The target was a CMP/dCMP-type deaminase domain-containing protein. Its site combined the N-terminal strand, the helix that follows it, and a stretch of strands and loop near the C-terminus.

Target sequence: MAHELTTDEQQLISYAEKAIIRFNTIRQNHGGIDTLYSFILSDSGKIYDGACFEPSIQQATICGERHAIANLILQESYSARIRSILVADPVPSVQNVSTTPCGTCRHIIHQFSTPEATVLCMQYMRQGTTWVFPRIDTYLIKDLYPYPYTPNEHLWD

The binder was a nanobody of 124 residues, with this starting sequence: EVQLVESGGGVVQPGRSLRLSCAASGFTFSSYYMHWVRQAPGKGLEWIGNIYLAGSTLYNPSLKSLVTISRDDSTNTLYLQMNSLRAEDTAIYYCARATFTIIDGRLYQYFDSWGKGTLVTVSS

Backbone model:
Amino acid sequence: MAHELTTDEQQLISYAEKAIIRFNTIRQNHGGIDTLYSFILSDSGKIYDGACFEPSIQQATICGERHAIANLILQESYSARIRSILVADPVPSVQNVSTTPCGTCRHIIHQFSTPEATVLCMQYMRQGTTWVFPRIDTYLIKDLYPYPYTPNEHLWD
Amino acid sequence: EVQLVESGGGVVQPGRSLRLSCAASGFTFSSYYMHWVRQAPGKGLEWIGNIYLAGSTLYNPSLKSLVTISRDDSTNTLYLQMNSLRAEDTAIYYCARATFTIIDGRLYQYFDSWGKGTLVTVSS
């Protein structure tokens, strides 16, 4: 089904492209490699950044989504809501399927959003000393996480 | 009103270089992907390349070594640098503004505004 990209989604894509180039240029200058990023547009209209952090102990890994949500909550509180989130995955070539959030991240995104919050999944590729953004797929959080765990609701009582 | 005005075309000898400009007005230039497309006499449209919002570029593989696209958001101008021009590069060169449509969850670019073009003739 065809439809138009919203102004909010265009804003988030524009922000993400600029942020990815800026962050990866810094990392490249220090010998780092491309990583997964996440960018949250909140209901307030502000955008929050996140990057995957993979320490030597796997249990301490922080997904970019959780990193960005932590920034959102720090700045806006637990009442904050995600309007749109963009997940950017570096790929060596355009893939037929974009990386989507993992199950834990789907839950946390759902917890801080409405069912109609959008999830943009961007593939990005290194091209020399810069990056290109050849593919984006979009989802609703309710379609990625249709039967959410709701621990604050005791439906069994 | 959205306007895109190409300039810099003309007659040039083979092996020379040429820079085309596209002056944009009537919209927030820095918020749009921009493309260059050309049409040789009697032929269909041929995509040259695009420039993303932060200035990175993607080119038609057959032209990659011959062209460079740049943008100057402070002057609302898109540029096409062409090197080592050949007779087959004779064409009308257009700049185009792109926007997104979503088909089955995938974003696609389409060109919603075009310039009138500028003619480049490569002749010995």

Residues are numbered sequentially along each chain, without an antibody numbering scheme. All structures and effects on binding came from a model that predicted and assessed the interface, and none was measured.

At the start, the binder's CDR2 lay between the target helix, around E17, and target V132 and F133. CDR3 made backbone hydrogen bonds to target H3, I136 and T138. Each trial mutated the best design so far, called the template.

Trial 1 changed S to E at position 30, a CDR1 residue with no lasting contact with the target. By the model, the variant was far less likely to bind. It could not be placed reliably on the target, so no contacts explained the cost of the longer, negatively charged side chain.

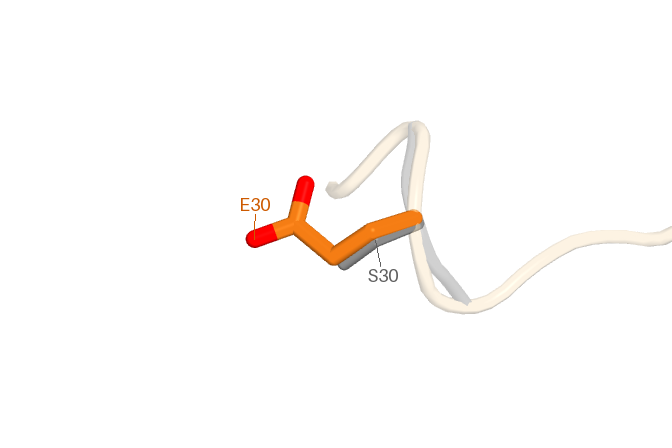
S to E at position 30 is overlaid on the template's pose, with the old side chain gray and the new one orange; target residues, blue in close-ups, are too distant to appear. The close-ups each come from a single predicted structure, whose polar contacts are dashed; the discussion ignores those that don't recur across predictions.

Trial 2 combined Y to F at position 52, T to W at 101, I to Y at 102 and R to W at 106. Binder Y52 had rested against target E17, V132 and F133, and T101 had grazed target A2 and H3. Binder I102 had touched target H3, L5 and T138, while R106 lay against target R135. Predicted binding became far less likely, and the model found no convincing arrangement. Three bulky aromatics may have crowded CDR3, but no single mutation could be blamed.

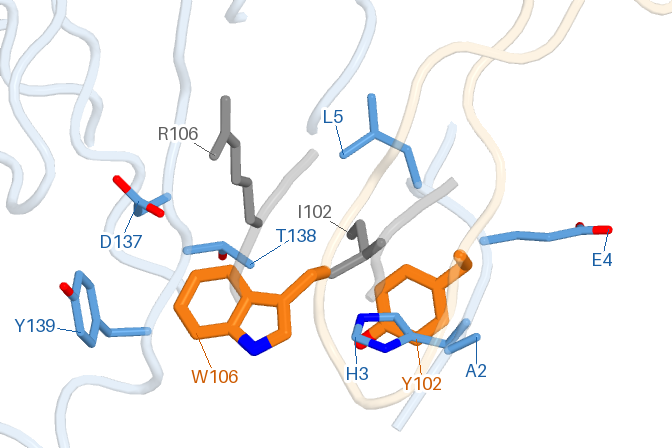
I to Y at position 102 and R to W at 106 are overlaid on the template's pose near target H3, L5, D137 and T138.

In trial 3 the mutation was T to W at position 57, a CDR2 residue whose backbone hydrogen-bonded to target Q127. The model judged this variant much less likely to bind and left its placement uncertain. A backbone bond needs no large side chain, and the indole may have been hard to accommodate.

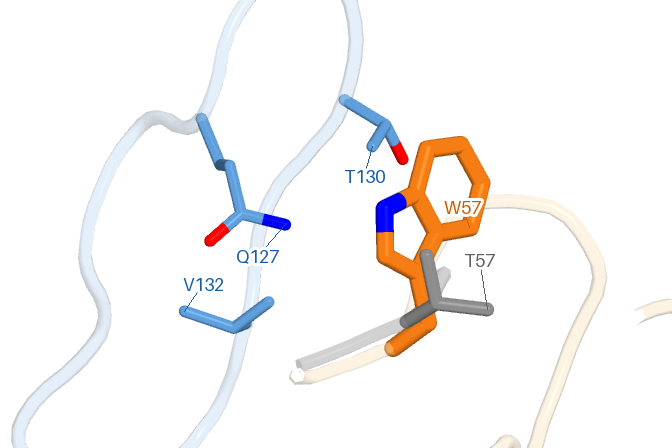
T to W at position 57 is overlaid on the template's pose beside target Q127, T130 and V132.

Trial 4 brought together Y to F at position 52, L to F at 53, T to A at 57 and F to L at 100. In CDR2, Y52 had touched target E17, V132 and F133, L53 had met target S14 and E17, and T57 had bonded to target Q127. In CDR3, F100 had leaned on target L5. The result was far more likely to bind, by the model, and became the template.

Binder F52 kept V132 and F133 but left E17, while F53 extended along the target helix to Q10 and I13. Binder A57 retained the backbone bond, and L100 stayed on target L5, adding a backbone bond to it and a contact with Q10. New hydrogen bonds also ran from the backbones of binder S31, A54 and G105 to target Q10, E17 and T138, respectively, although binder L107 lost touch with T138. Broader coverage of the helix and closer backbone pairing probably helped, but this trial did not separate the mutations.

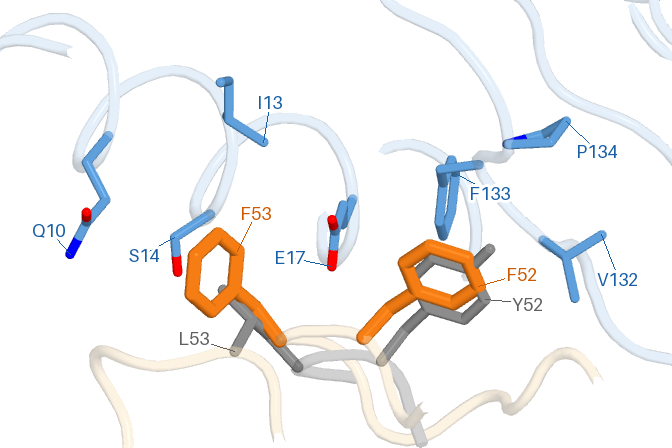
L to F at position 53 and Y to F at 52 appear with target Q10, I13, S14, E17, V132 and F133.

Trial 5 changed F to I at position 29 in CDR1, where the ring had made no persistent target contact. The model found the variant more likely to bind, and it was carried forward as the template. I29 also stayed clear of the target, but binder L58 gained a contact with target V132. The effect was presumably indirect, perhaps through repacking beneath the binder's loops.

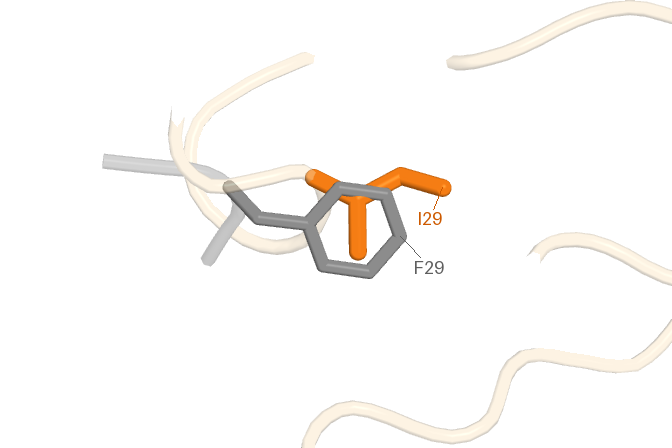
F to I at position 29 is shown, with no target residue near enough to draw.

Trial 6 made four mutations: F to L at position 53, I to R at 103, R to I at 106 and Y to D at 110. Binder F53 had covered target Q10, I13, S14 and E17, I103 had touched target A2, and R106 target R135; Y110 had no regular partner. The modelled likelihood of binding fell sharply. Binder L53 lost Q10 and I13, R103 still met A2, and I106 only brushed the target. Binder D104 also lost its hydrogen bonds to target M1. These losses apparently outweighed both new contacts, to target E4 and T130, and any relief from removing a positive charge beside R135.

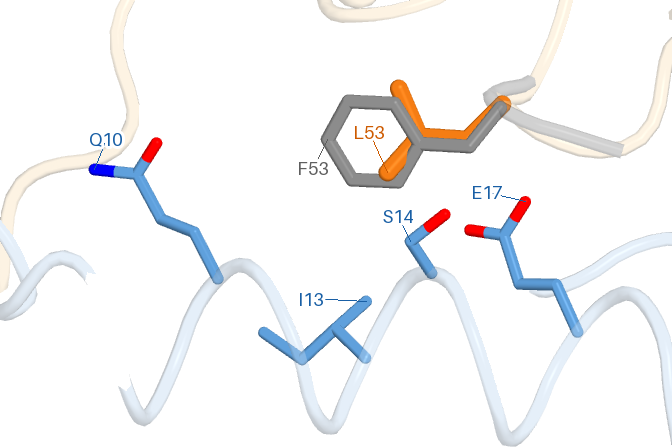
F to L at position 53 is shown against target Q10, I13, S14 and E17.

Trial 7 changed F to L at position 52, whose ring had rested on target V132 and F133. Binding was far less likely in the model, which gave no dependable pose. Leucine is also hydrophobic, so the ring's size or flat shape may have been what mattered.

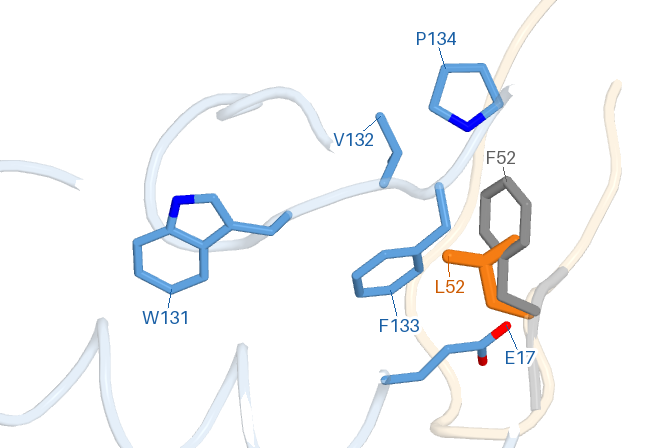
F to L at position 52 is overlaid on the template's pose near target E17, V132 and F133.

In trial 8, F to H at position 53 replaced the ring spanning target Q10, I13, S14 and E17. The variant was predicted to be much less likely to bind and had no well-defined position on the target. Histidine's smaller, more polar ring was plausibly a poor match for I13 and the nonpolar parts of the neighboring side chains.

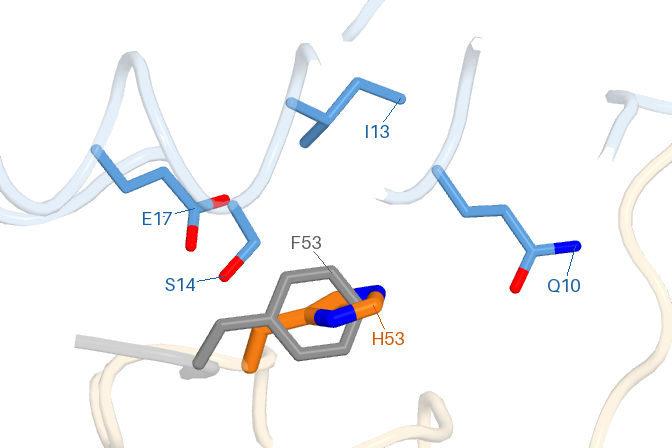
F to H at position 53 appears beside target Q10, I13, S14 and E17.

Trial 9 changed F to L at position 53 alone, over the same patch of helix. By the model, this made binding less likely. L53 kept its contacts with target S14 and E17 and its backbone bond to E17, but no longer reached Q10 or I13. That extra reach was therefore the likely advantage of phenylalanine. The drop was smaller than in trial 6, suggesting that the other mutations there had carried a cost too.

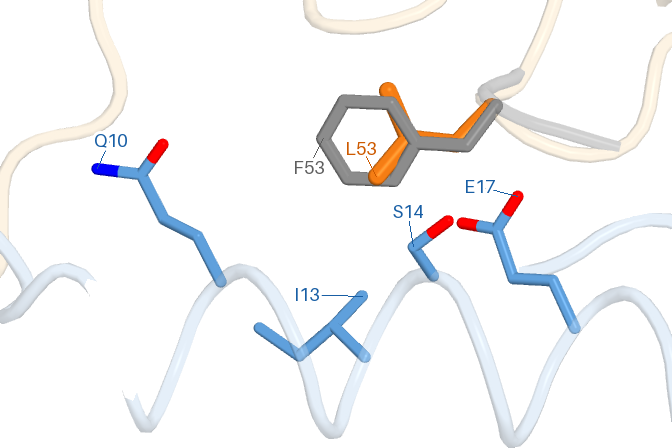
F to L at position 53 is drawn with target Q10, I13, S14 and E17.

Trial 10 combined S to D at position 31, F to L at 53, R to Q at 106 and L to I at 107. The backbone of binder S31 had bonded to target Q10, F53 had covered the helix, and R106 had adjoined target R135. Binder L107 had touched target L5 and I136, pairing its backbone with the latter. The model rated the combination far less likely to bind and could not settle on a pose. Beyond the known cost of L53, the new charge or the β-branched isoleucine may have interfered.

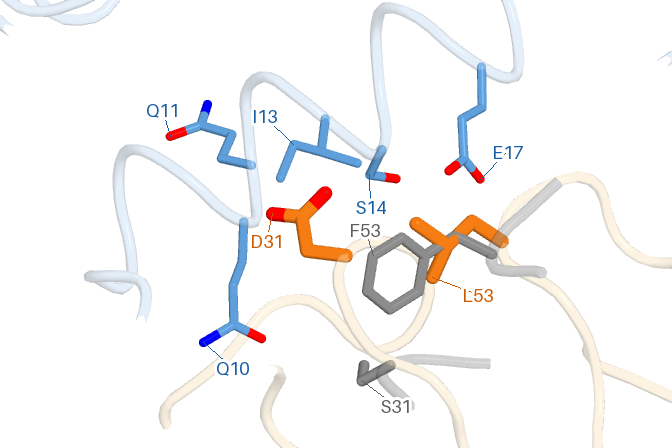
F to L at position 53 and S to D at 31 appear with target Q10, Q11, I13, S14 and E17.

Trial 11 changed F to I at position 52, opposite target V132 and F133. A large fall in the predicted likelihood of binding followed. I52 touched target E17 and F133 but not V132, and a new hydrogen bond from binder S56 to target T130 did not compensate. The branched side chain seemed unable to cover the same surface as the ring.

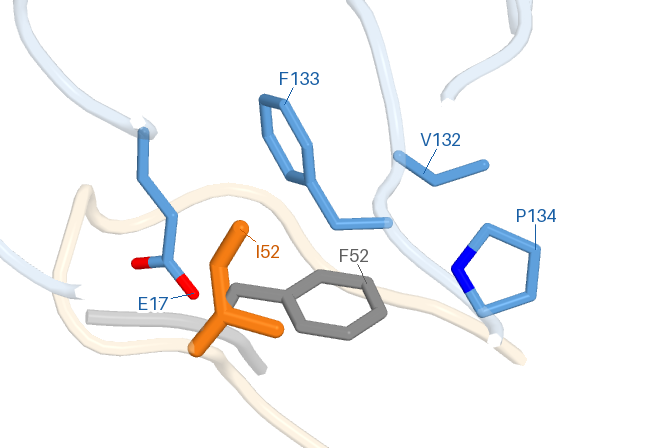
F to I at position 52 is shown among target E17, V132, F133 and P134.

Trial 12 introduced S to N at position 31, A to P at 54, D to I at 104 and R to G at 106. Binder S31 had bonded to target Q10, and A54 had sat against target E17 and K18 with a backbone bond to E17. Binder D104 had bonded to target M1, and R106 had touched target R135. This variant was far less likely to bind, by the model, and its placement was unresolved. Proline lacks an amide hydrogen to donate and glycine loosens a loop, so either may have contributed.

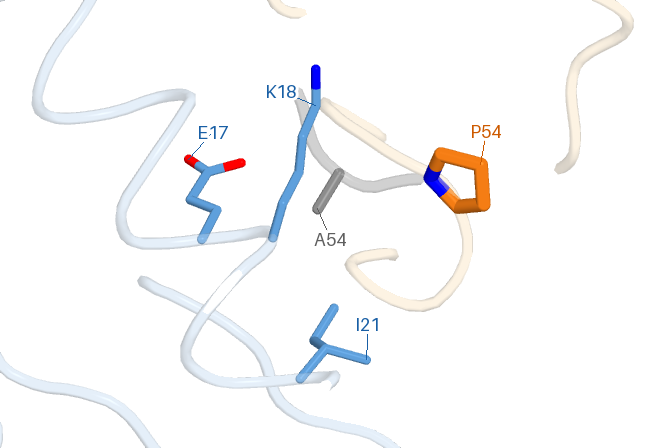
A to P at position 54 is overlaid on the template's pose near target E17, K18 and I21.

Trial 13 joined F to L at position 53, S to N at 56, I to V at 102 and R to Q at 106. Binder F53 had lain along the helix, S56 had bonded to the backbone of target W131, I102 had touched target H3, L5 and T138, and R106 target R135. The prediction was a design much less likely to bind. N56 added a hydrogen bond to target T130, but the packing of L53 shrank to S14 and that of V102 to L5, while Q106 made only glancing contact. Bonds to target Q10 and Q127 also disappeared. Several modest losses had probably accumulated.

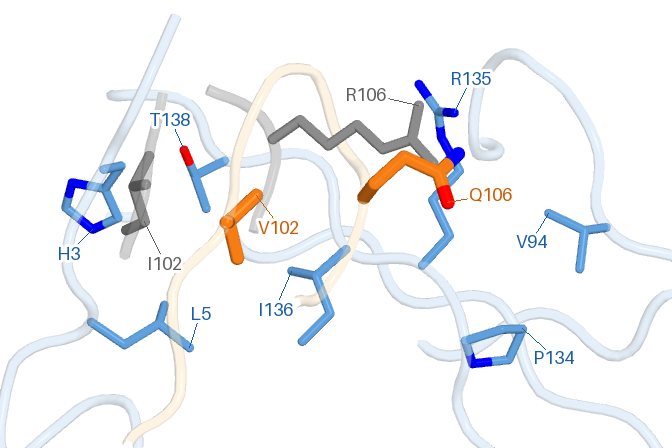
I to V at position 102 and R to Q at 106 appear with target H3, L5, R135, I136 and T138.

Trial 14 changed only I to V at position 102, shortening the side chain that met target H3, L5 and T138. The model found it about as likely to bind, and the template kept isoleucine. V102 retained its contact and backbone bond with H3 but lost L5 and T138, and binder S31 lost its bond to target Q10. Backbone pairing may have mattered more here than the extra carbon.

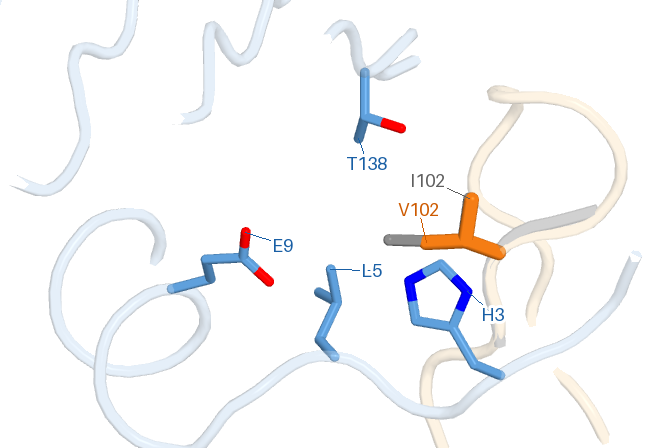
I to V at position 102 is drawn beside target H3, L5, E9 and T138.

Trial 15 changed F to V at position 52, again replacing the ring on target V132 and F133. The variant came out far less likely to bind in the model. Like isoleucine, valine touched target E17 and F133 and missed V132, and binder S31 and F53 both lost target Q10. The ring may thus have also helped seat the neighboring residues on the helix.

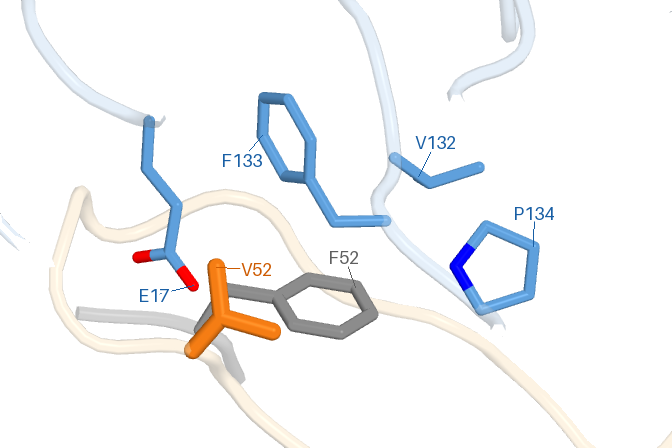
F to V at position 52 is shown with target E17, V132, F133 and P134.

The best design overall was the template from trial 5. It carried F to I at position 29, Y to F at 52, L to F at 53, T to A at 57 and F to L at 100. By the model it was far more likely to bind than the starting design, and its interface was predicted with confidence.

Final sequence: EVQLVESGGGVVQPGRSLRLSCAASGFTISSYYMHWVRQAPGKGLEWIGNIFFAGSALYNPSLKSLVTISRDDSTNTLYLQMNSLRAEDTAIYYCARATLTIIDGRLYQYFDSWGKGTLVTVSS

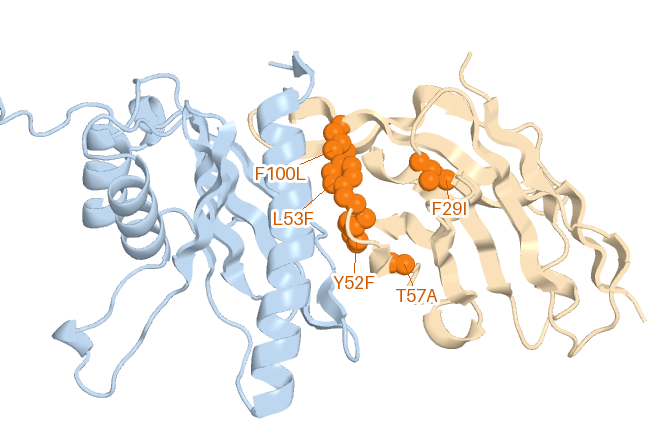
The final complex is shown with the target pale blue, the binder pale orange and the side chains that differ from the start as orange spheres.

Against this target, the predictions favored adjacent phenylalanines in CDR2: F52 on target V132 and F133, and F53 across target Q10, I13, S14 and E17. Around them, binder Y33 and the backbones of F53 and A54 hydrogen-bonded to target E17. CDR3 paired its backbone with both terminal regions of the target and gathered the aliphatic L100, I102 and L107 around target L5, with valine tolerated at 102. Away from the interface, isoleucine was preferred to phenylalanine at binder position 29.

The predictions disfavored aliphatic replacements at binder position 52, leucine or histidine at 53, tryptophan at 57 and glutamate at 30. Every variant that replaced binder R106 also fared much worse, despite removing a like charge beside target R135, but each carried other mutations, so the need for arginine there remained unsettled.